User: The target is a bacterial elongation factor EFG domain-containing protein.

Target sequence: MGAQLIEPIMHVDVFTPDDHVGDVIGDLNRRRGMIKDQMAGATGVRIKGDVPLSEMFGYIGSLRTMTSGRGQFSMEFSHYMPCPQNVAEQVIADVKEANKK

Starting nanobody, numbered sequentially along the chain: QVQLQESGGGLVQAGGSLRLSCAGSGRTSSISVMAWFRQAPGKEREFVSSILWDDGSTVYRDSVKGRFTIARDNAANAVYLQMNSLKPEDTAVYYCAAFRRYSPLSYWGQGTQVTVSS

Co-folded model of the target and the binder:
């Protein structure tokens, strides 16, 4: 298997009280997430997004801090995504640097 | 470059337990997440569990919560999956995976077969 130039993308489902929605969305965007849906419900807002698995680093702690412990999330595998152009250029640069003697 | 080596798979009766191990070697200092995925024949590879390398927080697929436990050993660059109360639907090849932030490279092991008989 080894290394592959594809990213596992997770379907992330976040519940948060109304007053923290902006913070939750902002954080998901910073993690290279794409917001797919936002639905208000009786107990708060449900936010659905696609986020690279690698960017879920530290998420449970961040969510608890942003939502004063009231946020909850789940995630499941969605799909693999090809490397975006700017990230591919960085990977190529990193491989060149790693190969220098 | 990161190399991953899984072990611990095998044949077990329903209700039984197995413990999978995954050892990482190579350039492991920037790994942000290690995870287990599984793939049954004719199905897509699915997420099982992940553990964050900085604080040890864990995420589980709903169908394995309460039965599977992921754990890490930072000194050994290793991750484990304790699988209890195994069911026939848990039958799959289990893959260890490692990821870095801001990189599309994902590192995968060769997989270890888990077979749960009724």
């Amino acid at each position: 298997m080894g290394a592959q130039l594809i990213e596992p993308i997770m379907h992330v489902d976040v519940f948060t009280p109304d007053d923290h929605v902006g913070d939750v969305i902002g954080d998901l965007n910073r993690r290279r997430g794409m917001i797919k849906d936002q639905m208000a419900g009786a107990t708060g807002v449900r936010i659905k997004g696609d986020v690279p698995l690698s960017e879920m680093f530290g998420y449970i702690g961040s969510l608890r801090t942003m939502t004063s412990g009231r946020g909850q999330f789940s995630m499941e595998f969605s799909h693999y995504m090809p490397c975006p152009q700017n990230v591919a250029e960085q990977v190529i640069a990193d491989v060149k640097e790693a190969n220098k003697k | 470059q990161v190399q991953l080596q899984e072990s611990g798979g095998g044949l077990v009766q329903a209700g039984g337990s197995l413990r999978l191990s995954c050892a990482g070697s190579g350039r492991t200092s920037s790994i942000s997440v290690m995870a287990w995925f599984r793939q049954a024949p004719g199905k897509e590879r699915e997420f099982v569990s992940s553990i964050l390398w900085d604080d040890g927080s864990t995420v589980y697929r709903d169908s394995v919560k309460g039965r599977f436990t992921i754990a890490r050993d930072n000194a050994a660059n290793a991750v484990y999956l304790q699988m209890n109360s195994l069911k026939p639907e848990d039958t799959a090849v289990y893959y260890c995976a490692a990821f870095r932030r801001y990189s599309p490279l994902s590192y995968w092991g060769q997989g270890t077969q888990v077979t749960v008989s009724s």

Advisor: Every structure and binding outcome here is computed rather than measured.

User: Do the binder mutations Leu52Thr and Ser106Leu leave binding unchanged?

Advisor: No, predicted binding goes down, so the starting nanobody remains the working design. Its Leu52 in CDR2 rests against target Met56 and Phe57, while its Ser106 in CDR3 hydrogen-bonds to the backbone of target Gln4 and Ile6. The variant cannot be placed reliably, but threonine offers less hydrophobic surface and leucine lacks serine's hydroxyl, so either could contribute.

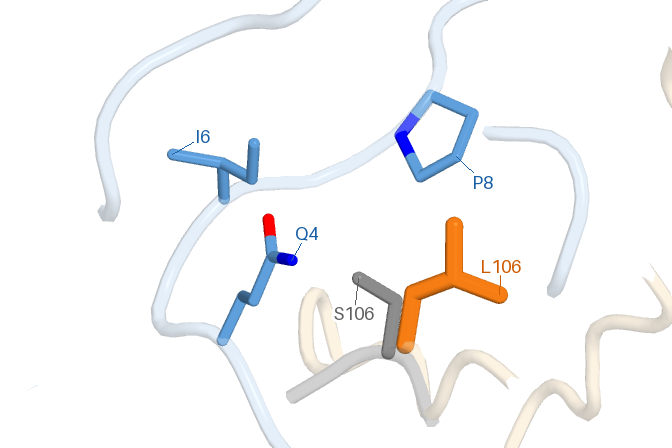
Ser106Leu is overlaid on the earlier pose near target Gln4, Ile6 and Pro8, with the old side chain gray, the new one orange and target residues blue. The close-ups each come from a single predicted structure, whose polar contacts are dashed; the discussion ignores those that don't recur across predictions.

User: Do Ser32Asn and Tyr102Arg reduce affinity?

Advisor: Yes, predicted affinity seems to decrease. Binder Ser32 in CDR1 hydrogen-bonds to target Ser54 and touches Phe57, while binder Tyr102 lies against target Glu55 and bonds to it through the backbone. Arginine might seem suited to a glutamate, but no dependable pose supports that pairing.

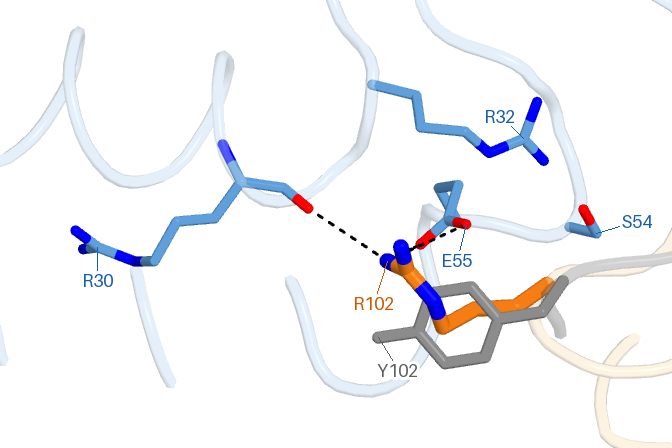
Tyr102Arg is shown with target Arg30, Arg32, Ser54 and Glu55.

User: Compared with the working design, do Tyr102Phe and Ser106Tyr improve binding?

Advisor: No, modelled binding declines, and the new contacts are uncertain. Phenylalanine keeps the ring that meets target Glu55 but drops the hydroxyl. Tyrosine may be too large for binder position 106, so close to the target backbone.

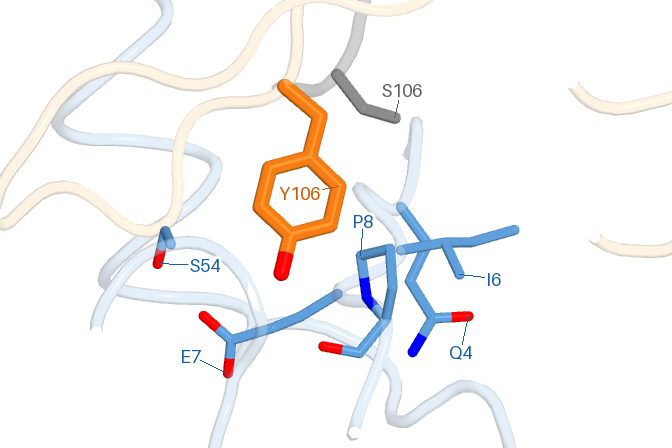
Ser106Tyr is shown with target Gln4, Ile6, Glu7 and Pro8.

User: Verdict on Val33Gly and Asp54Ala?

Advisor: Detrimental, by prediction. Binder Val33 grazes target Leu53 and Ser54, and binder Asp54 leans on target Phe57. Shortening both may remove support there, though the variant's placement is unresolved.

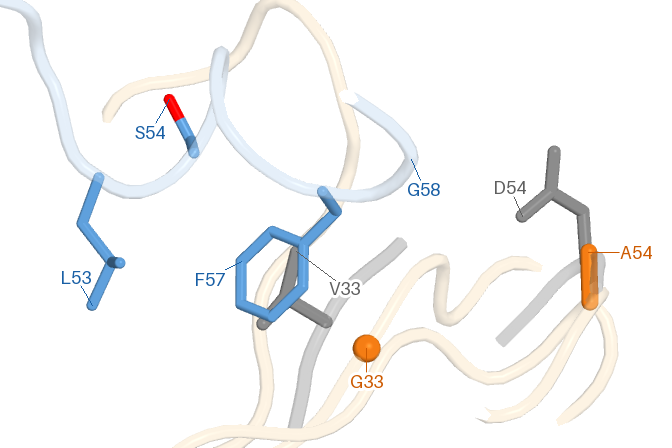
Asp54Ala and Val33Gly are shown with target Leu53, Ser54, Phe57 and Gly58.

User: Do Ser57Leu and Pro104Gln loosen the binder's hold?

Advisor: No, the predicted hold becomes firmer, and both enter the working design. Binder Ser57 only brushes target Ile60, whereas leucine settles against Ile60 and Phe73. Binder Gln104 keeps proline's contacts with target Glu7 and Cys83 but loses Val91, and some aromatic packing elsewhere disappears. Better coverage of the hydrophobic patch plausibly outweighs those losses, though this step does not separate the mutations.

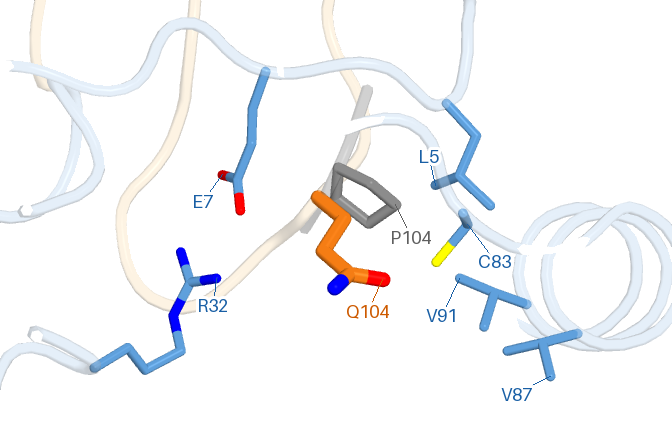
Pro104Gln is shown with target Leu5, Glu7, Cys83 and Val91.

User: Do Asp54Pro, Asp55Tyr, Ser106Thr and Tyr107Glu leave binding unchanged?

Advisor: No, computed binding falls sharply, with no reliable pose. Binder Asp54 and Ser106 hydrogen-bond to the target backbone, the former at Gly58. Binder Tyr107 covers target Ala3, and binder Asp55 skims target Ile60. Proline cannot reproduce aspartate's polar side chain, and glutamate brings charge to a nonpolar contact, but the cause is not isolated.

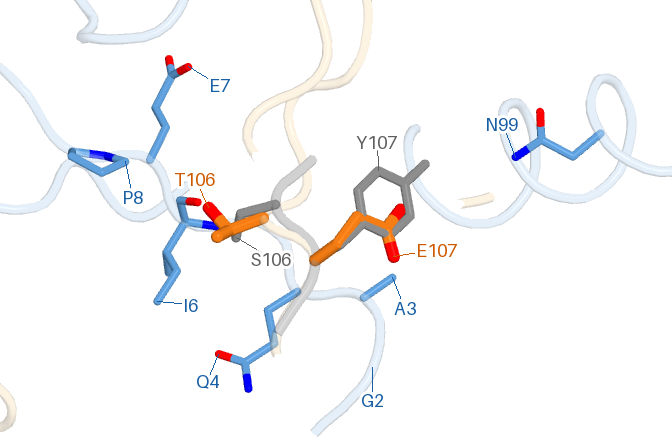
Ser106Thr and Tyr107Glu are overlaid on the earlier pose near target Ala3, Gln4 and Ile6.

User: Do Ile31Gln, Leu57Glu, Arg101Asn and Tyr107Phe reduce affinity?

Advisor: Yes, predicted affinity seems to drop greatly, and the pose is uncertain. Binder Ile31 has no lasting contact, and phenylalanine preserves the ring facing target Ala3. Likelier causes are putting charge beside target Ile60 and Phe73, and removing binder Arg101, which forms a salt bridge with target Glu55 and lies against Phe57.

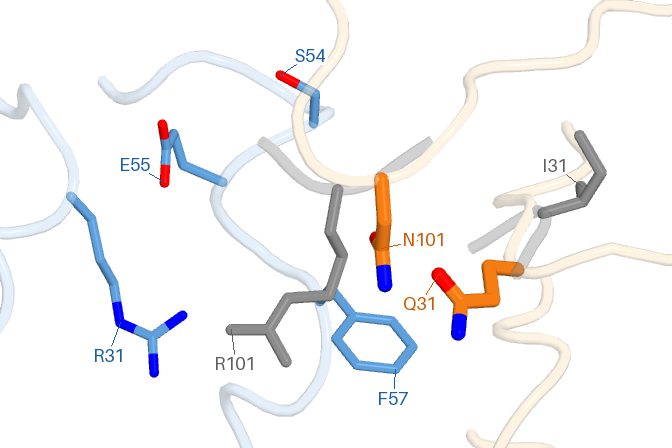
Arg101Asn and Ile31Gln are shown with target Arg31, Ser54, Glu55 and Phe57.

User: Do Ser106Ile and Tyr107Met improve on the working design?

Advisor: No, modelled binding declines steeply. Branched isoleucine may crowd the backbone of target Gln4 and Ile6, where serine makes hydrogen bonds, and methionine removes the flat ring over target Ala3. Without a trustworthy pose, both remain inferences.

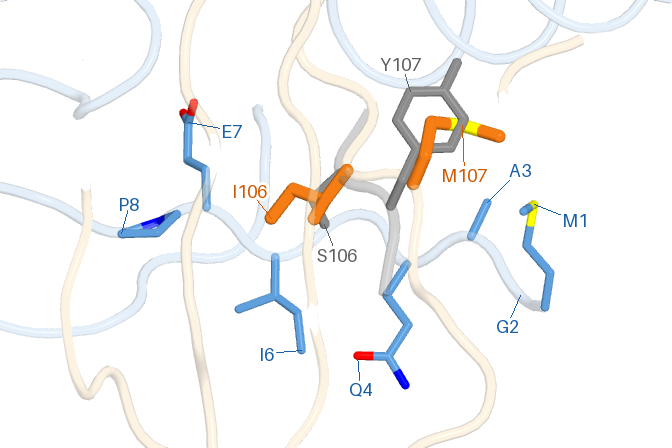
Ser106Ile and Tyr107Met are shown with target Gly2, Ala3, Gln4 and Ile6.

User: Verdict on Ser103Ala and Ser106Val?

Advisor: Strongly detrimental in the prediction, with no settled placement. Binder Ser103 only grazes target Glu7, Arg32, Ser54 and Glu55. Suspicion therefore falls more on valine, which has no hydroxyl to offer the target backbone.

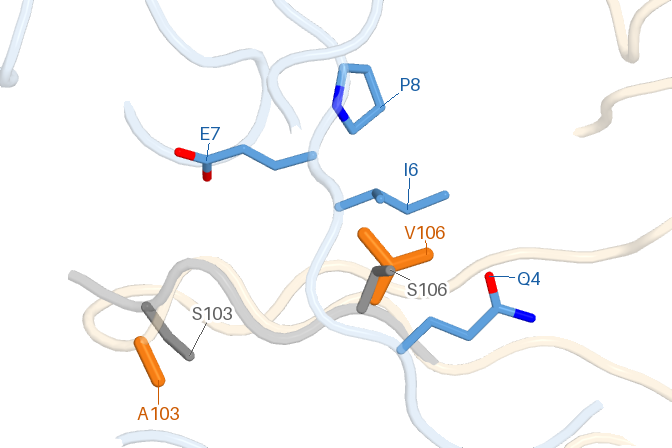
Ser103Ala and Ser106Val are overlaid on the earlier pose near target Gln4, Ile6, Glu7 and Pro8.

User: Do Asp55Arg and Ser103Gly weaken the hold?

Advisor: Yes, the predicted hold is much reduced. Both original residues touch the target only lightly and the variant has no dependable pose, so contacts do not explain this. Glycine might make CDR3 too flexible, or the charge reversal might disturb CDR2.

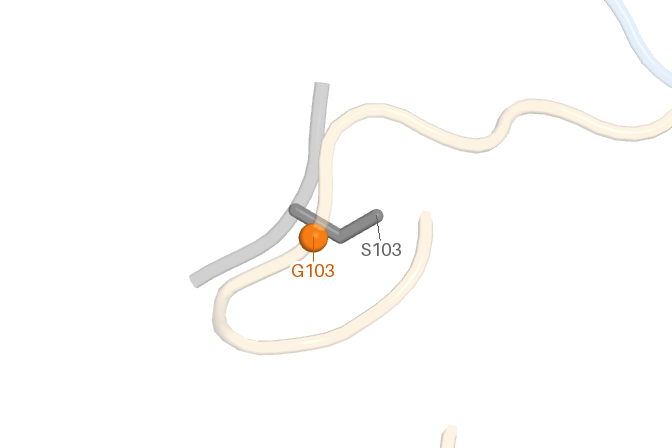
Ser103Gly is overlaid on the earlier pose, with no target residue close enough to draw.

User: Do Ser50Pro and Leu52Ile leave binding unchanged?

Advisor: No, predicted binding goes up greatly, and both are carried forward. Binder Pro50 meets target Leu53 as serine does, while binder Ile52 keeps target Met56 and adds Met75. Binder Phe47 also gains target Met10, and binder Phe99 regains target Ser54. Together the mutations may fit this largely hydrophobic face more closely.

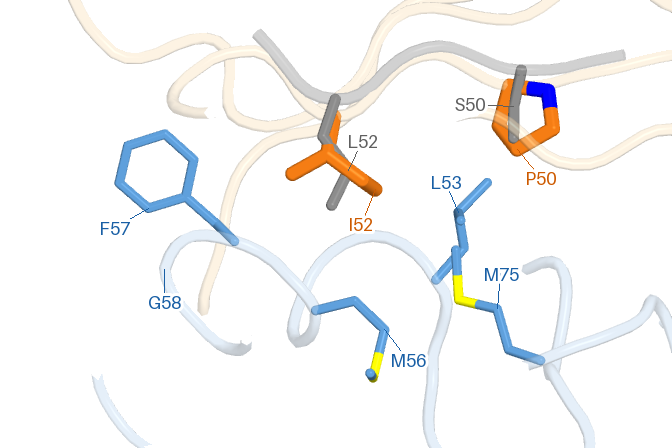
Leu52Ile and Ser50Pro are shown with target Leu53, Met56, Phe57 and Met75.

User: Do Val59Trp and Ser103Thr reduce affinity?

Advisor: No, computed affinity seems to increase, and both join the working design. Binder Val59 contacts only target Met75, whereas tryptophan spans Met10, Met75, Glu76 and Phe77 and hydrogen-bonds to Glu76. Its broad ring suits methionine and aromatic neighbors, and its NH suits a carboxylate. Binder Thr103 remains as peripheral as serine, so tryptophan is the likelier contributor, though not tested alone.

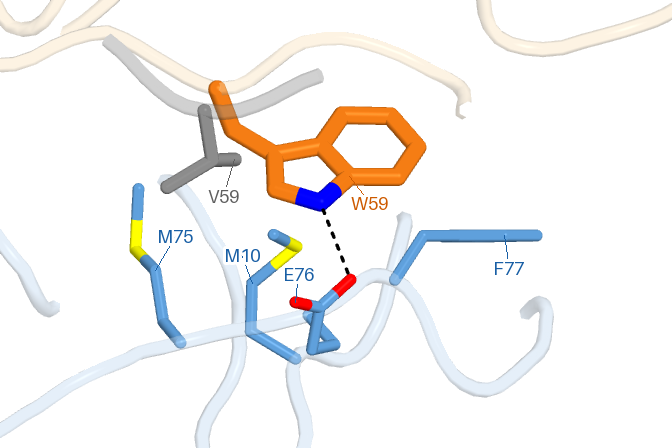
Val59Trp is shown with target Met10, Met75, Glu76 and Phe77.

User: Against the working design, do Ser106Asn and Tyr107Leu improve binding?

Advisor: No, predicted binding declines. Binder Asn106 keeps the backbone pairing with target Gln4 and the bond to Ile6, but loses serine's side-chain bond to Gln4. Binder Leu107 fails to maintain contact with target Ala3. New contacts from binder Phe47 and Gln104 apparently do not compensate.

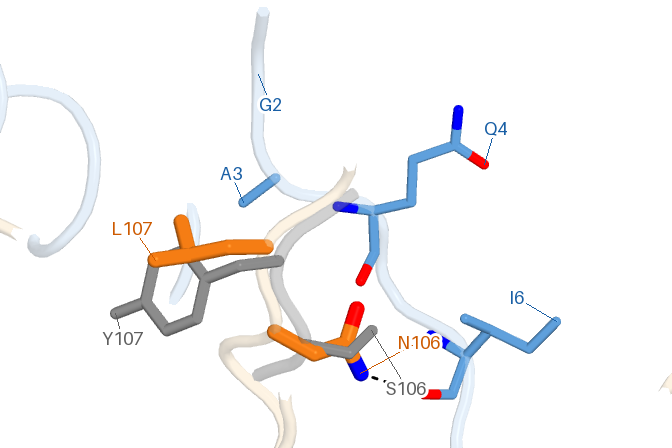
Ser106Asn and Tyr107Leu are shown with target Gly2, Ala3, Gln4 and Ile6.

User: Verdict on Trp53Phe and Arg101Asn?

Advisor: Strongly detrimental, as modelled. Either ring at binder position 53 just brushes target Phe57. Binder Asn101, short and neutral, loses arginine's salt bridge to target Glu55 and its packing against Glu55 and Phe57. That probably costs more than is gained by removing a positive charge near target Arg31.

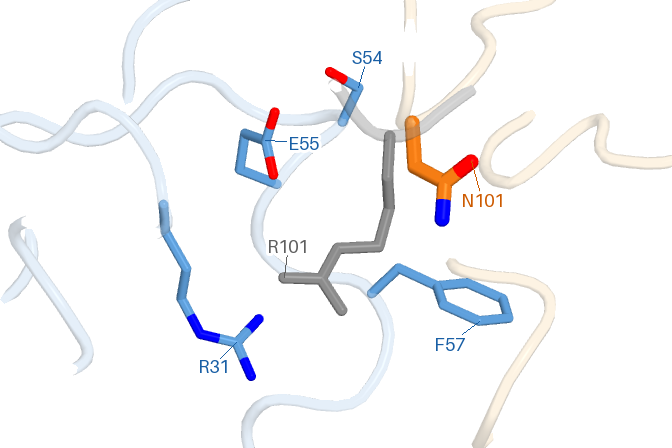
Arg101Asn is shown with target Arg31, Ser54, Glu55 and Phe57.

User: Do Ser32Phe, Tyr102Asp, Thr103Met and Gln104Tyr loosen the hold?

Advisor: Yes, the expected hold is far weaker. Binder Tyr104 gains contacts, including a hydrogen bond to target Arg32, but binder Asp102 and Met103 make no steady contact, the aspartate perhaps repelled by target Glu55. Binder Phe32 keeps target Phe57 but loses the bond to Ser54, and hydrogen bonds from binder Arg100 and Trp59 also vanish. A local gain can accompany wider losses.

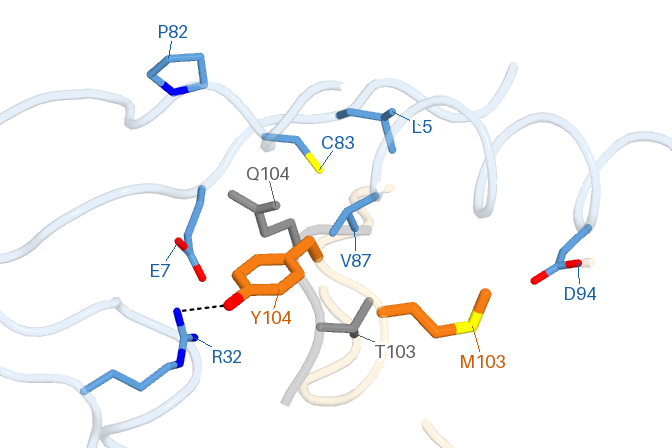
Gln104Tyr and Thr103Met are shown with target Glu7, Arg32, Cys83 and Val87.

User: Do Ser32Ala, Pro50Ser, Asp54Asn and Tyr107Phe leave binding unchanged?

Advisor: No, predicted binding goes up, and all four are kept. Binder Ala32 trades a hydrogen bond to target Ser54 for packing, while still touching Phe57. Binder Asn54 and Phe107 preserve their predecessors' contacts, and the restored Ser50 only skims target Leu53. Among shifts elsewhere, binder Phe47 gains target Pro8 and a hydrogen bond to Tyr80. No single contact explains the improvement, but proline at binder position 50 appears dispensable.

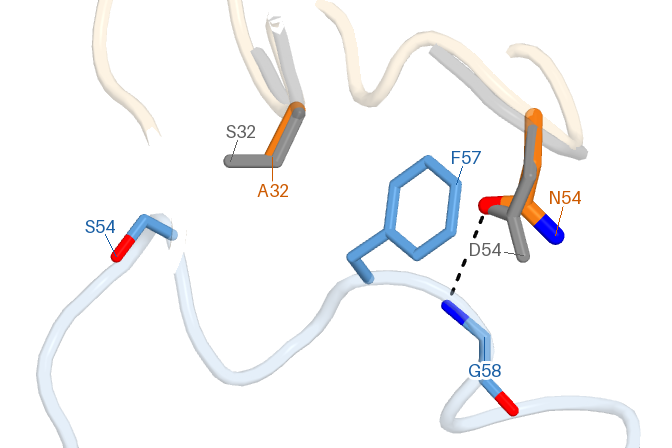
Ser32Ala and Asp54Asn are shown with target Ser54, Phe57 and Gly58.

User: Do Arg100Tyr and Tyr102Glu reduce affinity?

Advisor: Yes, modelled affinity seems to decrease. Binder Tyr100 loses arginine's backbone hydrogen bond to target Ser54, and binder Glu102 loses contact with target Glu55, possibly through charge repulsion. Binder Gln104 also loses its backbone pairing with target Ile6, suggesting that CDR3 shifts.

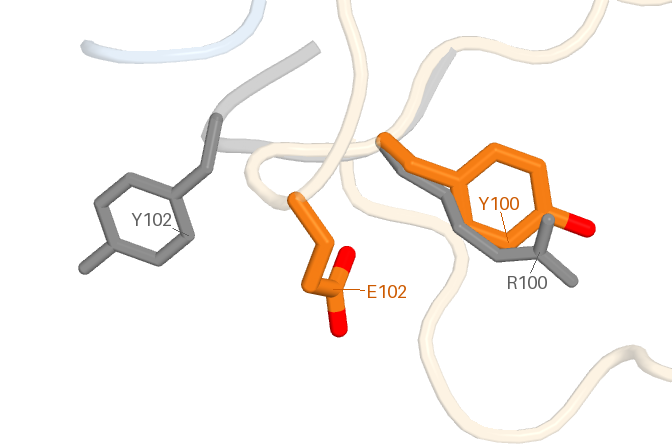
Tyr102Glu and Arg100Tyr are shown with the old binder overlaid on the new pose and no target residue close enough to draw.

User: Do Leu57Gly and Ser106Val bind better than the working design?

Advisor: No, predicted binding declines sharply, and the variant cannot be positioned with confidence. Glycine removes the side chain covering target Ile60 and Phe73, while valine removes the hydroxyl bonded to target Gln4 and Ile6. Two separate anchors probably suffer at once.

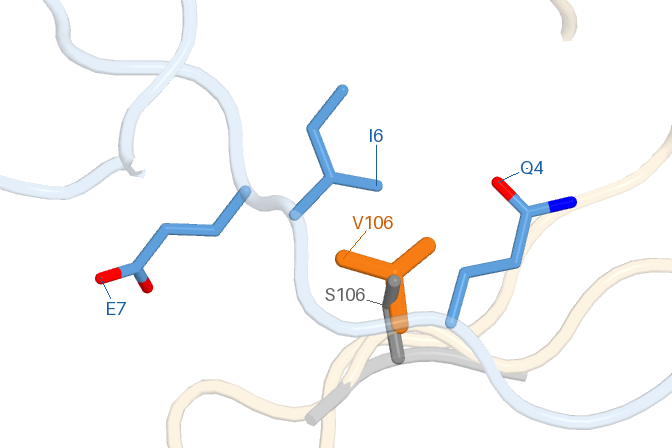
Ser106Val is overlaid on the earlier pose near target Gln4, Ile6 and Glu7.

User: Verdict on Ile52Val and Arg101Phe?

Advisor: Strongly detrimental by prediction, with the new contacts unresolved. Valine may be too short to match isoleucine's reach to target Met56 and Phe57. Phenylalanine could in principle meet target Phe57, but cannot replace the salt bridge to Glu55.

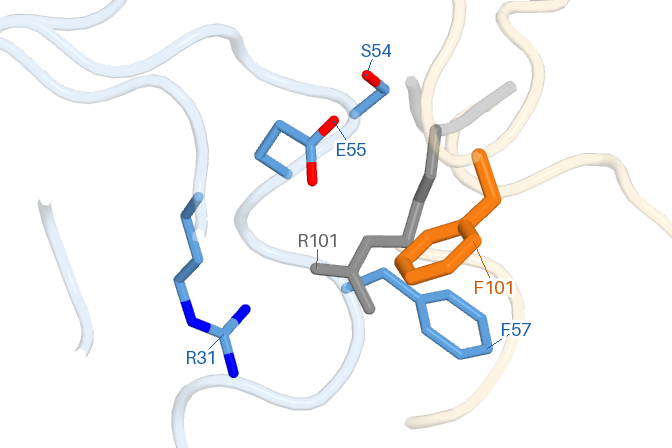
Arg101Phe is overlaid on the earlier pose near target Arg31, Ser54, Glu55 and Phe57.

User: Which design comes out best overall?

Advisor: The working design from step sixteen, which is predicted to bind far better than the start and has a confidently modelled interface. It carries Ser32Ala, Leu52Ile, Asp54Asn, Ser57Leu, Val59Trp, Ser103Thr, Pro104Gln and Tyr107Phe.

Final sequence: QVQLQESGGGLVQAGGSLRLSCAGSGRTSSIAVMAWFRQAPGKEREFVSSIIWNDGLTWYRDSVKGRFTIARDNAANAVYLQMNSLKPEDTAVYYCAAFRRYTQLSFWGQGTQVTVSS

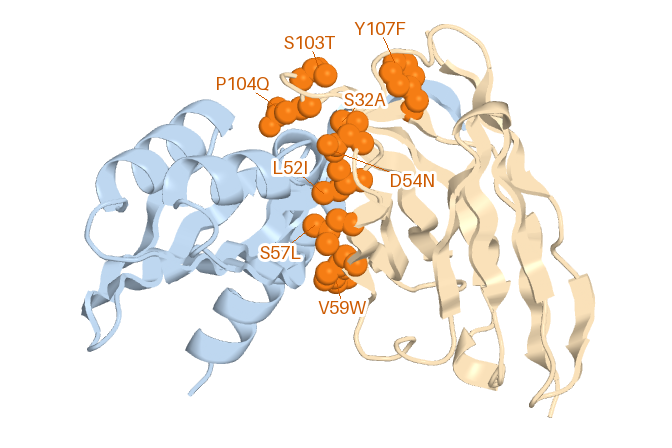
The whole final complex shows the target in pale blue and the binder in pale orange, with side chains that differ from the start as orange spheres.

User: What does this target want from a binder?

Advisor: The predictions favor three anchors, though preferences at single positions are inferred from grouped mutations.

The first is hydrophobic coverage. Binder Ile52 meets target Met56 and Phe57, binder Leu57 covers target Ile60 and Phe73, and binder Trp59 spans target Met10, Met75 and Phe77, supported by framework Phe47. Nearby, the predictions favor a small residue at binder position 32 and a polar one at 54 that can bond to the backbone of target Gly58.

The second surrounds target Glu55, where the binder fares best with long, positive Arg101 and with Tyr102, while the backbone of its Arg100 holds target Ser54.

The third is backbone pairing along target Met1 to Ile6, through binder Gln104, Ser106, Trp108 and Gly109. This favors a small hydroxyl side chain at binder position 106 and an aromatic ring at 107.

On the binder, the predictions argue against enlarging Ser106, replacing Arg101 or Tyr102, shortening residue 52, and putting glycine or an acid at 57.